Substitutions in a minibinder against a receiver domain protein

The target is the Cyclic-phosphate processing Receiver domain-containing protein from Planctomycetota.

Target sequence: MTSTIVILDDELDRLEAMNAVLSEELSQYKIAMFKNAPDIIAWLQDSISSAALISLDHDLFPQSEAEPDPGTGRDVADFIATQSPVCHVIIHTTNSIAAPGMEMVLNDAGWTNSRVMPFNDLEWVTTWWIREVIDHLK

Starting binder: QLTLKNLKPGQKLTRKEFFELVDEVLYKYSWPPEDTKGLPLSVRKRIRSEVREERKKEIEPLKARLKPQ

Co-folded model of the target and the binder:
Amino acid sequence: MTSTIVILDDELDRLEAMNAVLSEELSQYKIAMFKNAPDIIAWLQDSISSAALISLDHDLFPQSEAEPDPGTGRDVADFIATQSPVCHVIIHTTNSIAAPGMEMVLNDAGWTNSRVMPFNDLEWVTTWWIREVIDHLK
Amino acid sequence: QLTLKNLKPGQKLTRKEFFELVDEVLYKYSWPPEDTKGLPLSVRKRIRSEVREERKKEIEPLKARLKPQ
């Protein structure tokens, strides 16, 4: 059965690095990438049962001045917390103020979760992030 | 209780200590630099880049102290 790794991040270079390392090391998994909270929530409403792992940034920029407010990773964590746990959630953010709130709502809802901190360009993707993904895939 | 203030020159770090110190650096740069909603997108991106460069200056020395394993 094919399962999906679900990613929320607004930064193209991060998404490209994640796609590359996942395709190399975890080619059996589908990858679903989203740049705003409404889009990932819509996907999760239909497909959360197929999620093998969810990785969330918190702070999102719109893709252009014309785009509506992309929301935040907290909006997504709040939605996830209304659903029955199916997989691990990585919180990949530098926002040390927002991350505890995301952890708390997921913990209260029974979703296992952990933190990866994006530091130093994209090195964190191919070192810490991919290791955390591999360690927590179901 | 290892912190940025009590870290000694040349002190090596376990993985756990490294991430605790990184989190302290990230917390230091969380409030005003990341609160840019309402500014033009190009300005927000420039500020984000500048904050990341400042974080890098503090994190790189910590990474160099990480024990292999």
């Amino acid at each position: 059965m094919t399962s999906t790794i679900v990613i929320l991040d607004d930064e193209l270079d991060r998404l490209e690095a994640m796609n590359a390392v996942l395709s190399e090391e975890l080619s059996q998994y589908k990858i679903a990438m989203f740049k705003n909270a409404p889009d990932i929530i819509a996907w999760l409403q239909d497909s959360i049962s197929s999620a093998a792992l969810i990785s969330l940034d918190h702070d999102l920029f719109p893709q252009s001045e014309a785009e509506p407010d992309p929301g935040t990773g907290r909006d997504v964590a709040d939605f996830i917390a209304t659903q029955s746990p199916v997989c691990h959630v990585i919180i990949h953010t530098t926002n040390s103020i927002a991350a505890p709130g995301m952890e708390m709502v997921l913990n209260d809802a029974g979703w296992t979760n952990s933190r990866v901190m994006p530091f130093n360009d994209l090195e964190w993707v191919t070192t810490w992030w991919i290791r955390e993904v591999i360690d927590h895939l179901k | 209780q290892l912190t940025l203030k009590n870290l000694k020159p040349g002190q090596k770090l376990t993985r756990k200590e490294f991430f605790e110190l990184v989190d302290e650096v990230l917390y230091k740069y969380s409030w005003p630099p990341e609160d840019t909603k309402g500014l033009p997108l190009s300005v927000r991106k420039r500020i984000r880049s500048e904050v990341r460069e400042e974080r890098k200056k503090e994190i790189e020395p910590l990474k160099a102290r990480l024990k292999p394993q």

All structures are computer models, and the binding effects are predicted from them rather than measured.

With L41I+R52L, predicted affinity falls far below that of the parent, the starting binder. In the parent, L41 lies against the target loop at F61, P62, S64 and E65, while R52 forms a salt bridge with target E11. The variant cannot be placed reliably on the target. Branching near the backbone at position 41 or losing the charge at 52 could be responsible.

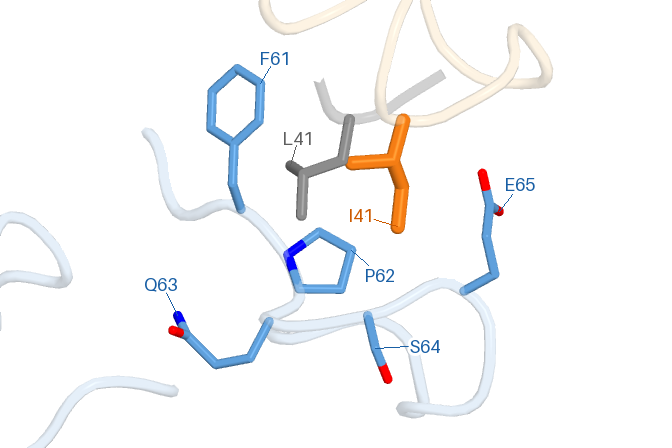
L41I near target F61, P62, S64 and E65, with the old side chain gray, the new one orange and target residues blue. Each close-up shows one of several predicted models, with close polar atoms joined by dashes; some don't hold up in repeat predictions, and the text doesn't count them.

Against the parent, L26F is predicted to tie on binding. The binder's L26, in the first helix, touches target T94 and M117, and phenylalanine keeps both while also reaching F119. There seems to be room for a larger hydrophobic group, but no evident reward, so the parent stays.

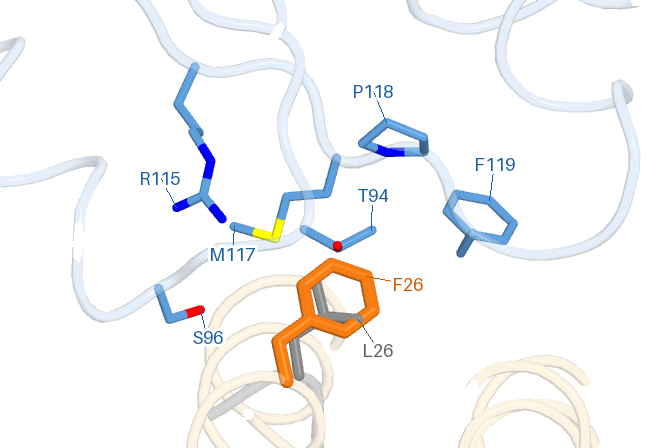
L26F with target T94, M117 and F119.

For L26E, the predicted outcome is a loss of affinity. Glutamate still meets target T94 but loses M117. Since leucine and phenylalanine both serve here, the position probably needs a nonpolar surface to lay against the methionine.

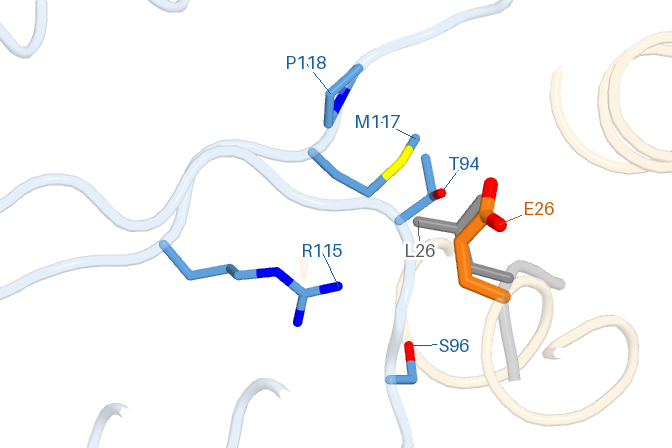
L26E with target T94 and M117.

If the binder takes on E34S+R44I, its engagement with the target is expected to be severely impaired. Position 34 has no consistent partner before or after, and I44 touches target F61 as arginine did. Elsewhere, binder S30 loses target I97 and L41 loses F61 and P62, although D23 and T36 gain contacts. This suggests a shifted fit that cannot be assigned to either substitution alone.

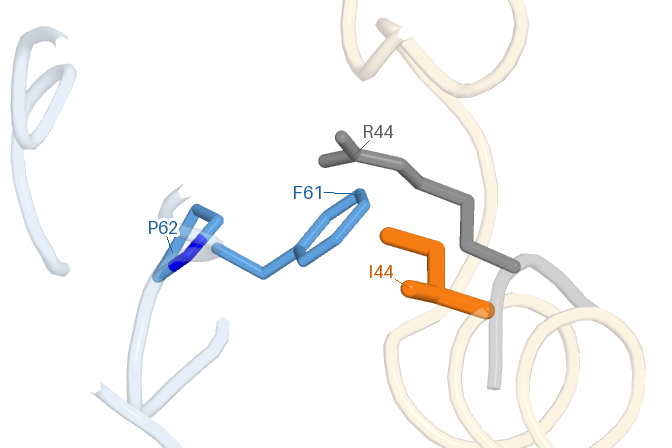
R44I with target F61 and P62.

Predicted affinity after D23N stands level with the parent's. Asparagine keeps the hydrogen bond to target S96 and the contact with M117, but gives up the salt bridge to R115. Binder Y27 gains a hydrogen bond to the backbone of target S96. Either this compensates or the salt bridge contributes little, and the parent is retained.

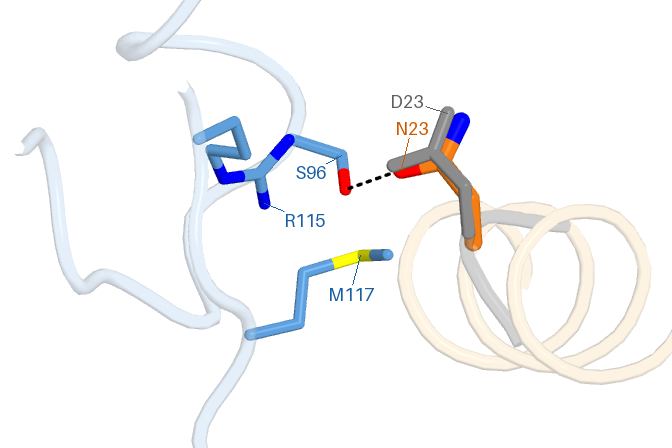
D23N with target S96, R115 and M117.

E34K+T36S is predicted to bind about as well as the parent. Neither glutamate nor lysine at binder position 34 holds on to the target, and serine at 36 loses only a glancing contact with target F61. These first-helix positions appear peripheral enough here to tolerate even a charge reversal. Neither substitution is kept.

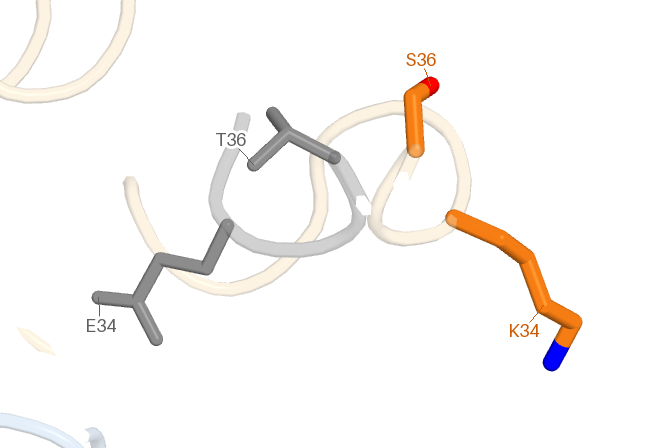
E34K+T36S, with the old binder overlaid on the new pose and no target residue near enough to draw.

L66G brings a large predicted loss of affinity. Leucine in the binder's C-terminal loop rests against target W128, and glycine has no side chain to do so. Binder I59 gains target N120, but V22 loses M117, and Y27 and S30 lose I97. Such distant effects suggest that the leucine helps seat the whole binder.

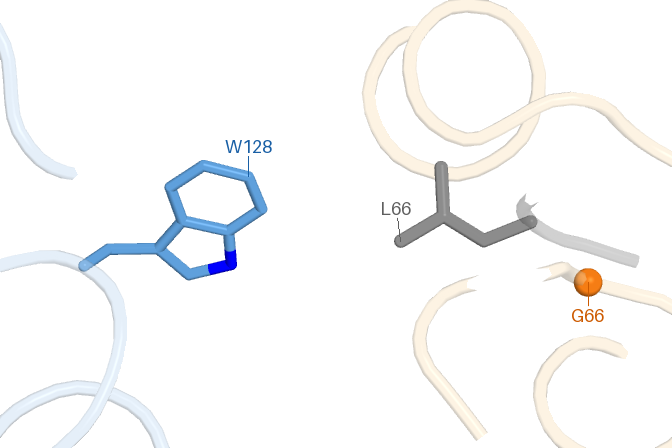
L66G with target W128.

With F18R, engagement is expected to be much weaker. In the parent, this first-helix phenylalanine meets target F119, whereas the arginine variant yields no trustworthy model of the complex. Putting a charge in place of an aromatic ring may disturb that hydrophobic contact, the binder's own fold, or both.

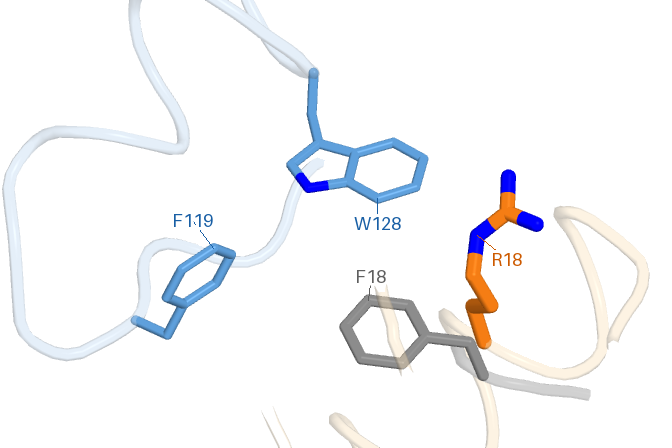
F18R with target F119 and W128.

After R44N+I59V, predicted affinity stands below the parent's. Both second-helix side chains become shorter, yet N44 still touches target F61 and V59 still touches F119. Binder K37 loses its salt bridge to target D69. Looser packing is plausible, but the contacts do not show which substitution is costly.

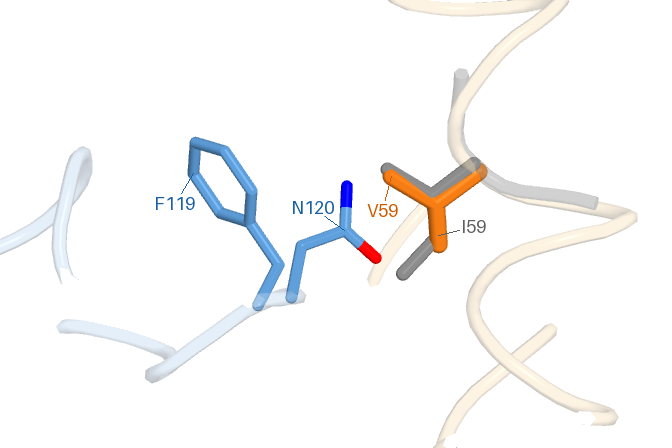
I59V with target F119 and N120.

Against the parent, L41E+R44I loses heavily on predicted binding. The binder's L41 and R44 both lie against target F61, and with both replaced the binding arrangement becomes uncertain. Glutamate would put a negative charge near target E65, but position 41 has also fared badly with uncharged isoleucine, and R44I appears in another losing pair. Charge alone is therefore not a sufficient explanation.

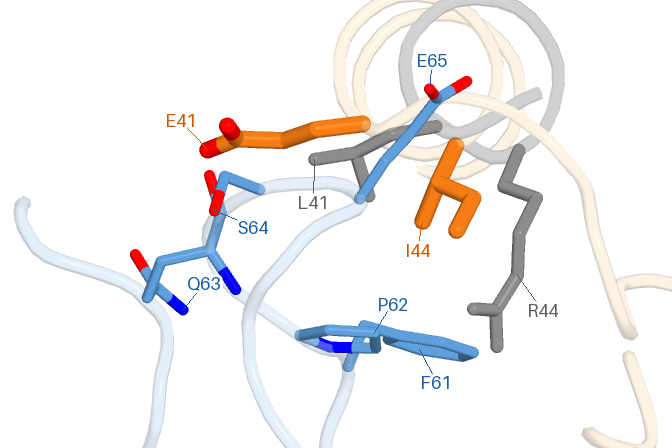
L41E+R44I with target F61, P62, S64 and E65.

For D23E+R55K, the prediction is lower affinity. E23 retains the aspartate's contacts with target S96, R115 and M117. K55, in the second helix, still hydrogen bonds to target T94 but no longer packs against it, and binder V22 loses M117. Both substitutions conserve charge, so the cost probably lies in side-chain length or shape.

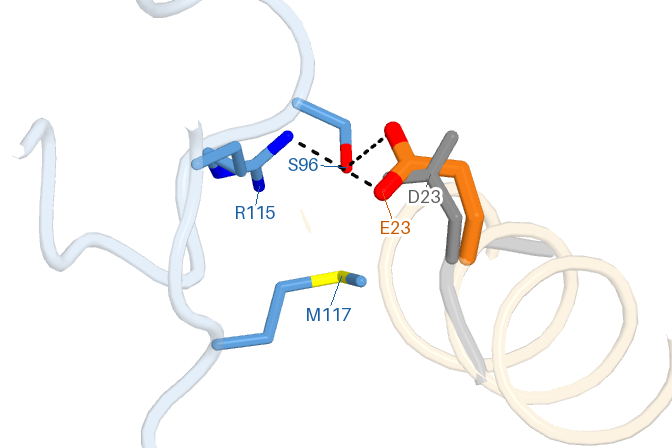
D23E with target S96, R115 and M117.

If the binder takes on F18I, its engagement is expected to be impaired. Isoleucine fails to maintain contact with target F119, and new contacts from binder F19 to target R115 and from D23 to S96 do not appear to compensate. The predicted penalty is milder than with arginine, suggesting that hydrophobicity helps but the ring's reach and shape also matter.

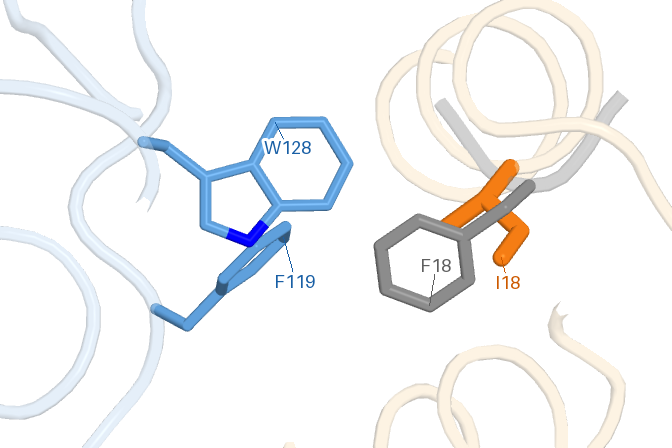
F18I with target F119 and W128.

R48N+L66F leaves predicted affinity level with the parent's, and is not kept. N48 stays against target F61 but loses the salt bridges to D10 and E11, and binder R55 loses its hydrogen bond to T94. F66 preserves the contact with target W128 that glycine lost. The salt bridges may be dispensable, or the larger ring may offset their loss.

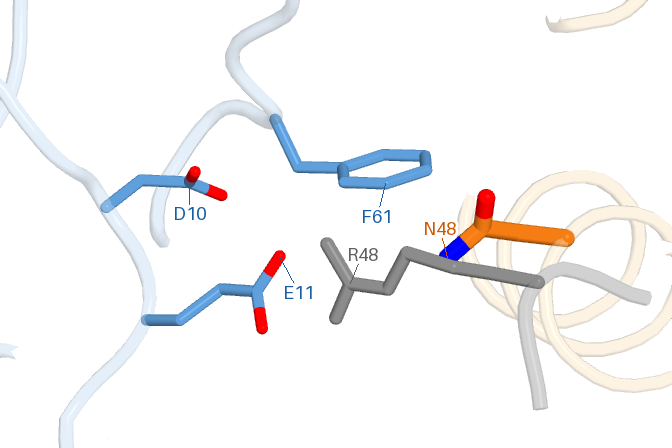
R48N with target D10, E11 and F61.

Against the parent, R15V+K45Y is predicted to win on binding. V15, in the first helix, still touches target W128, and Y45, in the second, still touches F61. Binder S30 gains a hydrogen bond to the backbone of target S96. Valine and tyrosine may suit these aromatic partners better than long, flexible, charged side chains, though their contributions cannot be separated. This design becomes the parent.

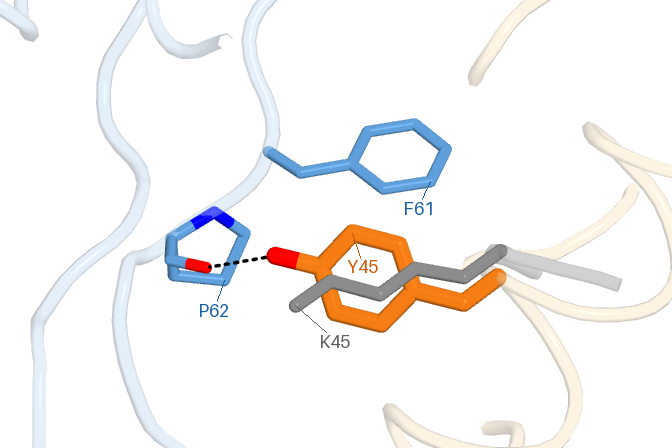
K45Y with target F61 and P62.

For R44E+K56A, the predicted outcome is a large loss of affinity. E44 still touches target F61, while A56 loses the salt bridge to D121 and only grazes N120. The pair strips positive charge from a helix facing acidic target residues, which may explain the result. Every design replacing binder R44 has lost ground, but always with a second substitution present.

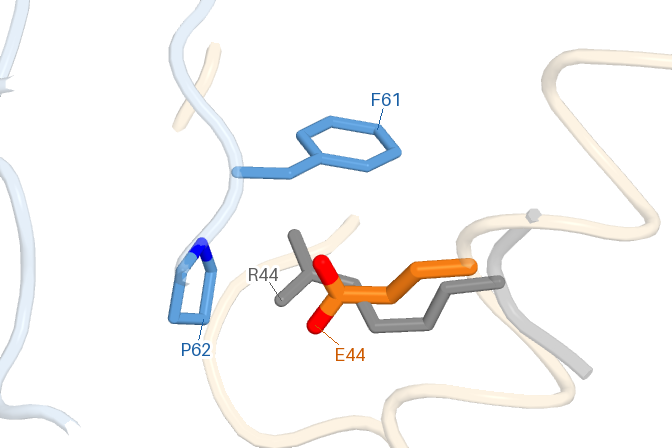
R44E with target F61 and P62.

With P33L, engagement is expected to be enhanced. The binder's proline only brushes target D59, and leucine brushes both D59 and F61. These faint contacts hardly explain the gain. Proline lacks the backbone amide hydrogen used in helical hydrogen bonding, so leucine may instead steady this part of the first helix. P33L joins R15V+K45Y in the new parent.

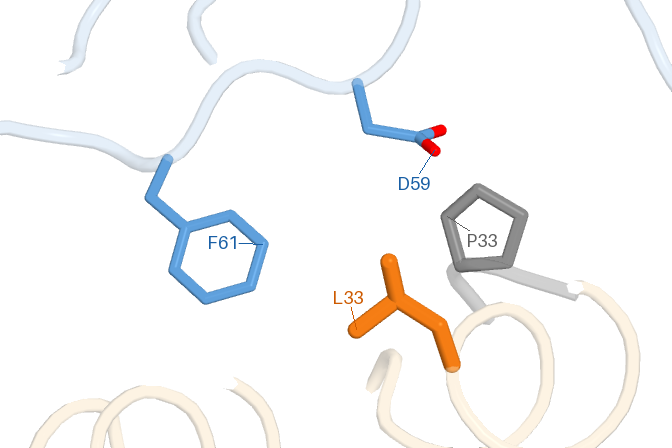
P33L near target D59 and F61, with the old binder overlaid on the new pose.

Predicted affinity after V15E stands level with the parent's. Glutamate keeps the contact with target W128, adds a hydrogen bond to it and forms a salt bridge with R131. The cost of shedding water from the charged group may cancel these gains. Position 15 apparently need not be hydrophobic, although the parent keeps its valine.

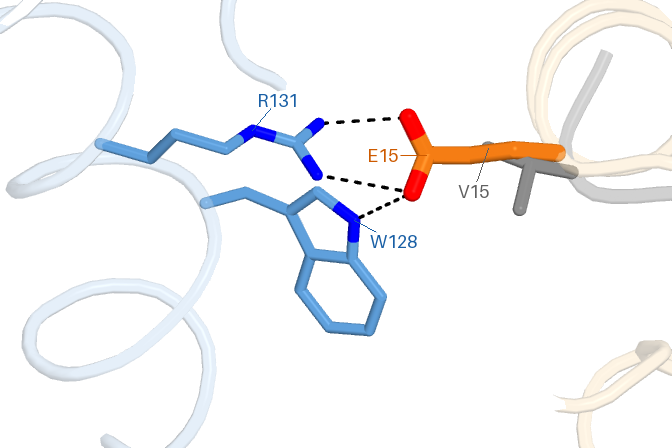
V15E with target W128 and R131.

F18L+R55K is predicted to bind less well than the parent. Leucine loses what is now only a light contact with target F119, and lysine makes fainter contact with T94 than arginine does. Binder V22 gains target F119 and D23 gains a backbone hydrogen bond to S96, apparently without making up the difference. The result echoes earlier losses involving both positions but isolates neither.

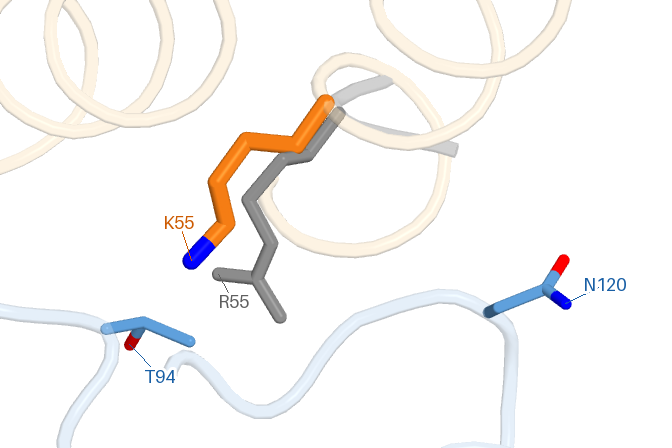
R55K with target T94 and N120.

The best design overall carries R15V+P33L+K45Y. It is predicted to bind better than the starting binder, and its interface is modelled with confidence.

Final binder: QLTLKNLKPGQKLTVKEFFELVDEVLYKYSWPLEDTKGLPLSVRYRIRSEVREERKKEIEPLKARLKPQ

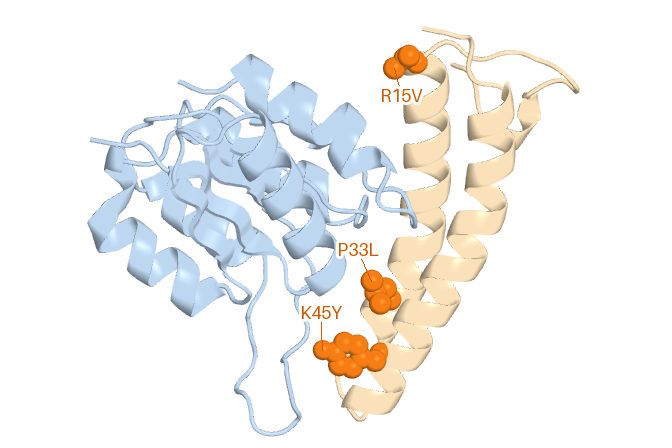
The final complex, with the target pale blue, the binder pale orange and side chains that differ from the start as orange spheres.

The predictions favor a binder that covers the target's M117, F119 and W128 with nonpolar side chains. Binder F19, V22 and L26 supply much of this surface, while Y27 and W31 lie against target I97. Position 26 accepts leucine or phenylalanine, but glutamate is best avoided. Phenylalanine is favored at 18 and a bulky hydrophobic residue at 66, although neither makes a firm target contact in the final model. Polar groups fit alongside, with aspartate or asparagine at 23 bonding to target S96, and S30 bonding to the nearby target backbone.

At the target loop from F61 to E65, the predictions favor L41, R44 and Y45, the last of which also hydrogen bonds to the backbone of target P62 in the final model. They also favor keeping R55 against target T94 and K56 beside D121. The evidence for all five comes from paired substitutions and is correspondingly tentative. Nearby, leucine is preferred to proline at binder position 33. Removing hydrophobic bulk or making the second helix more acidic looks risky, and an extra salt bridge does not by itself raise predicted affinity.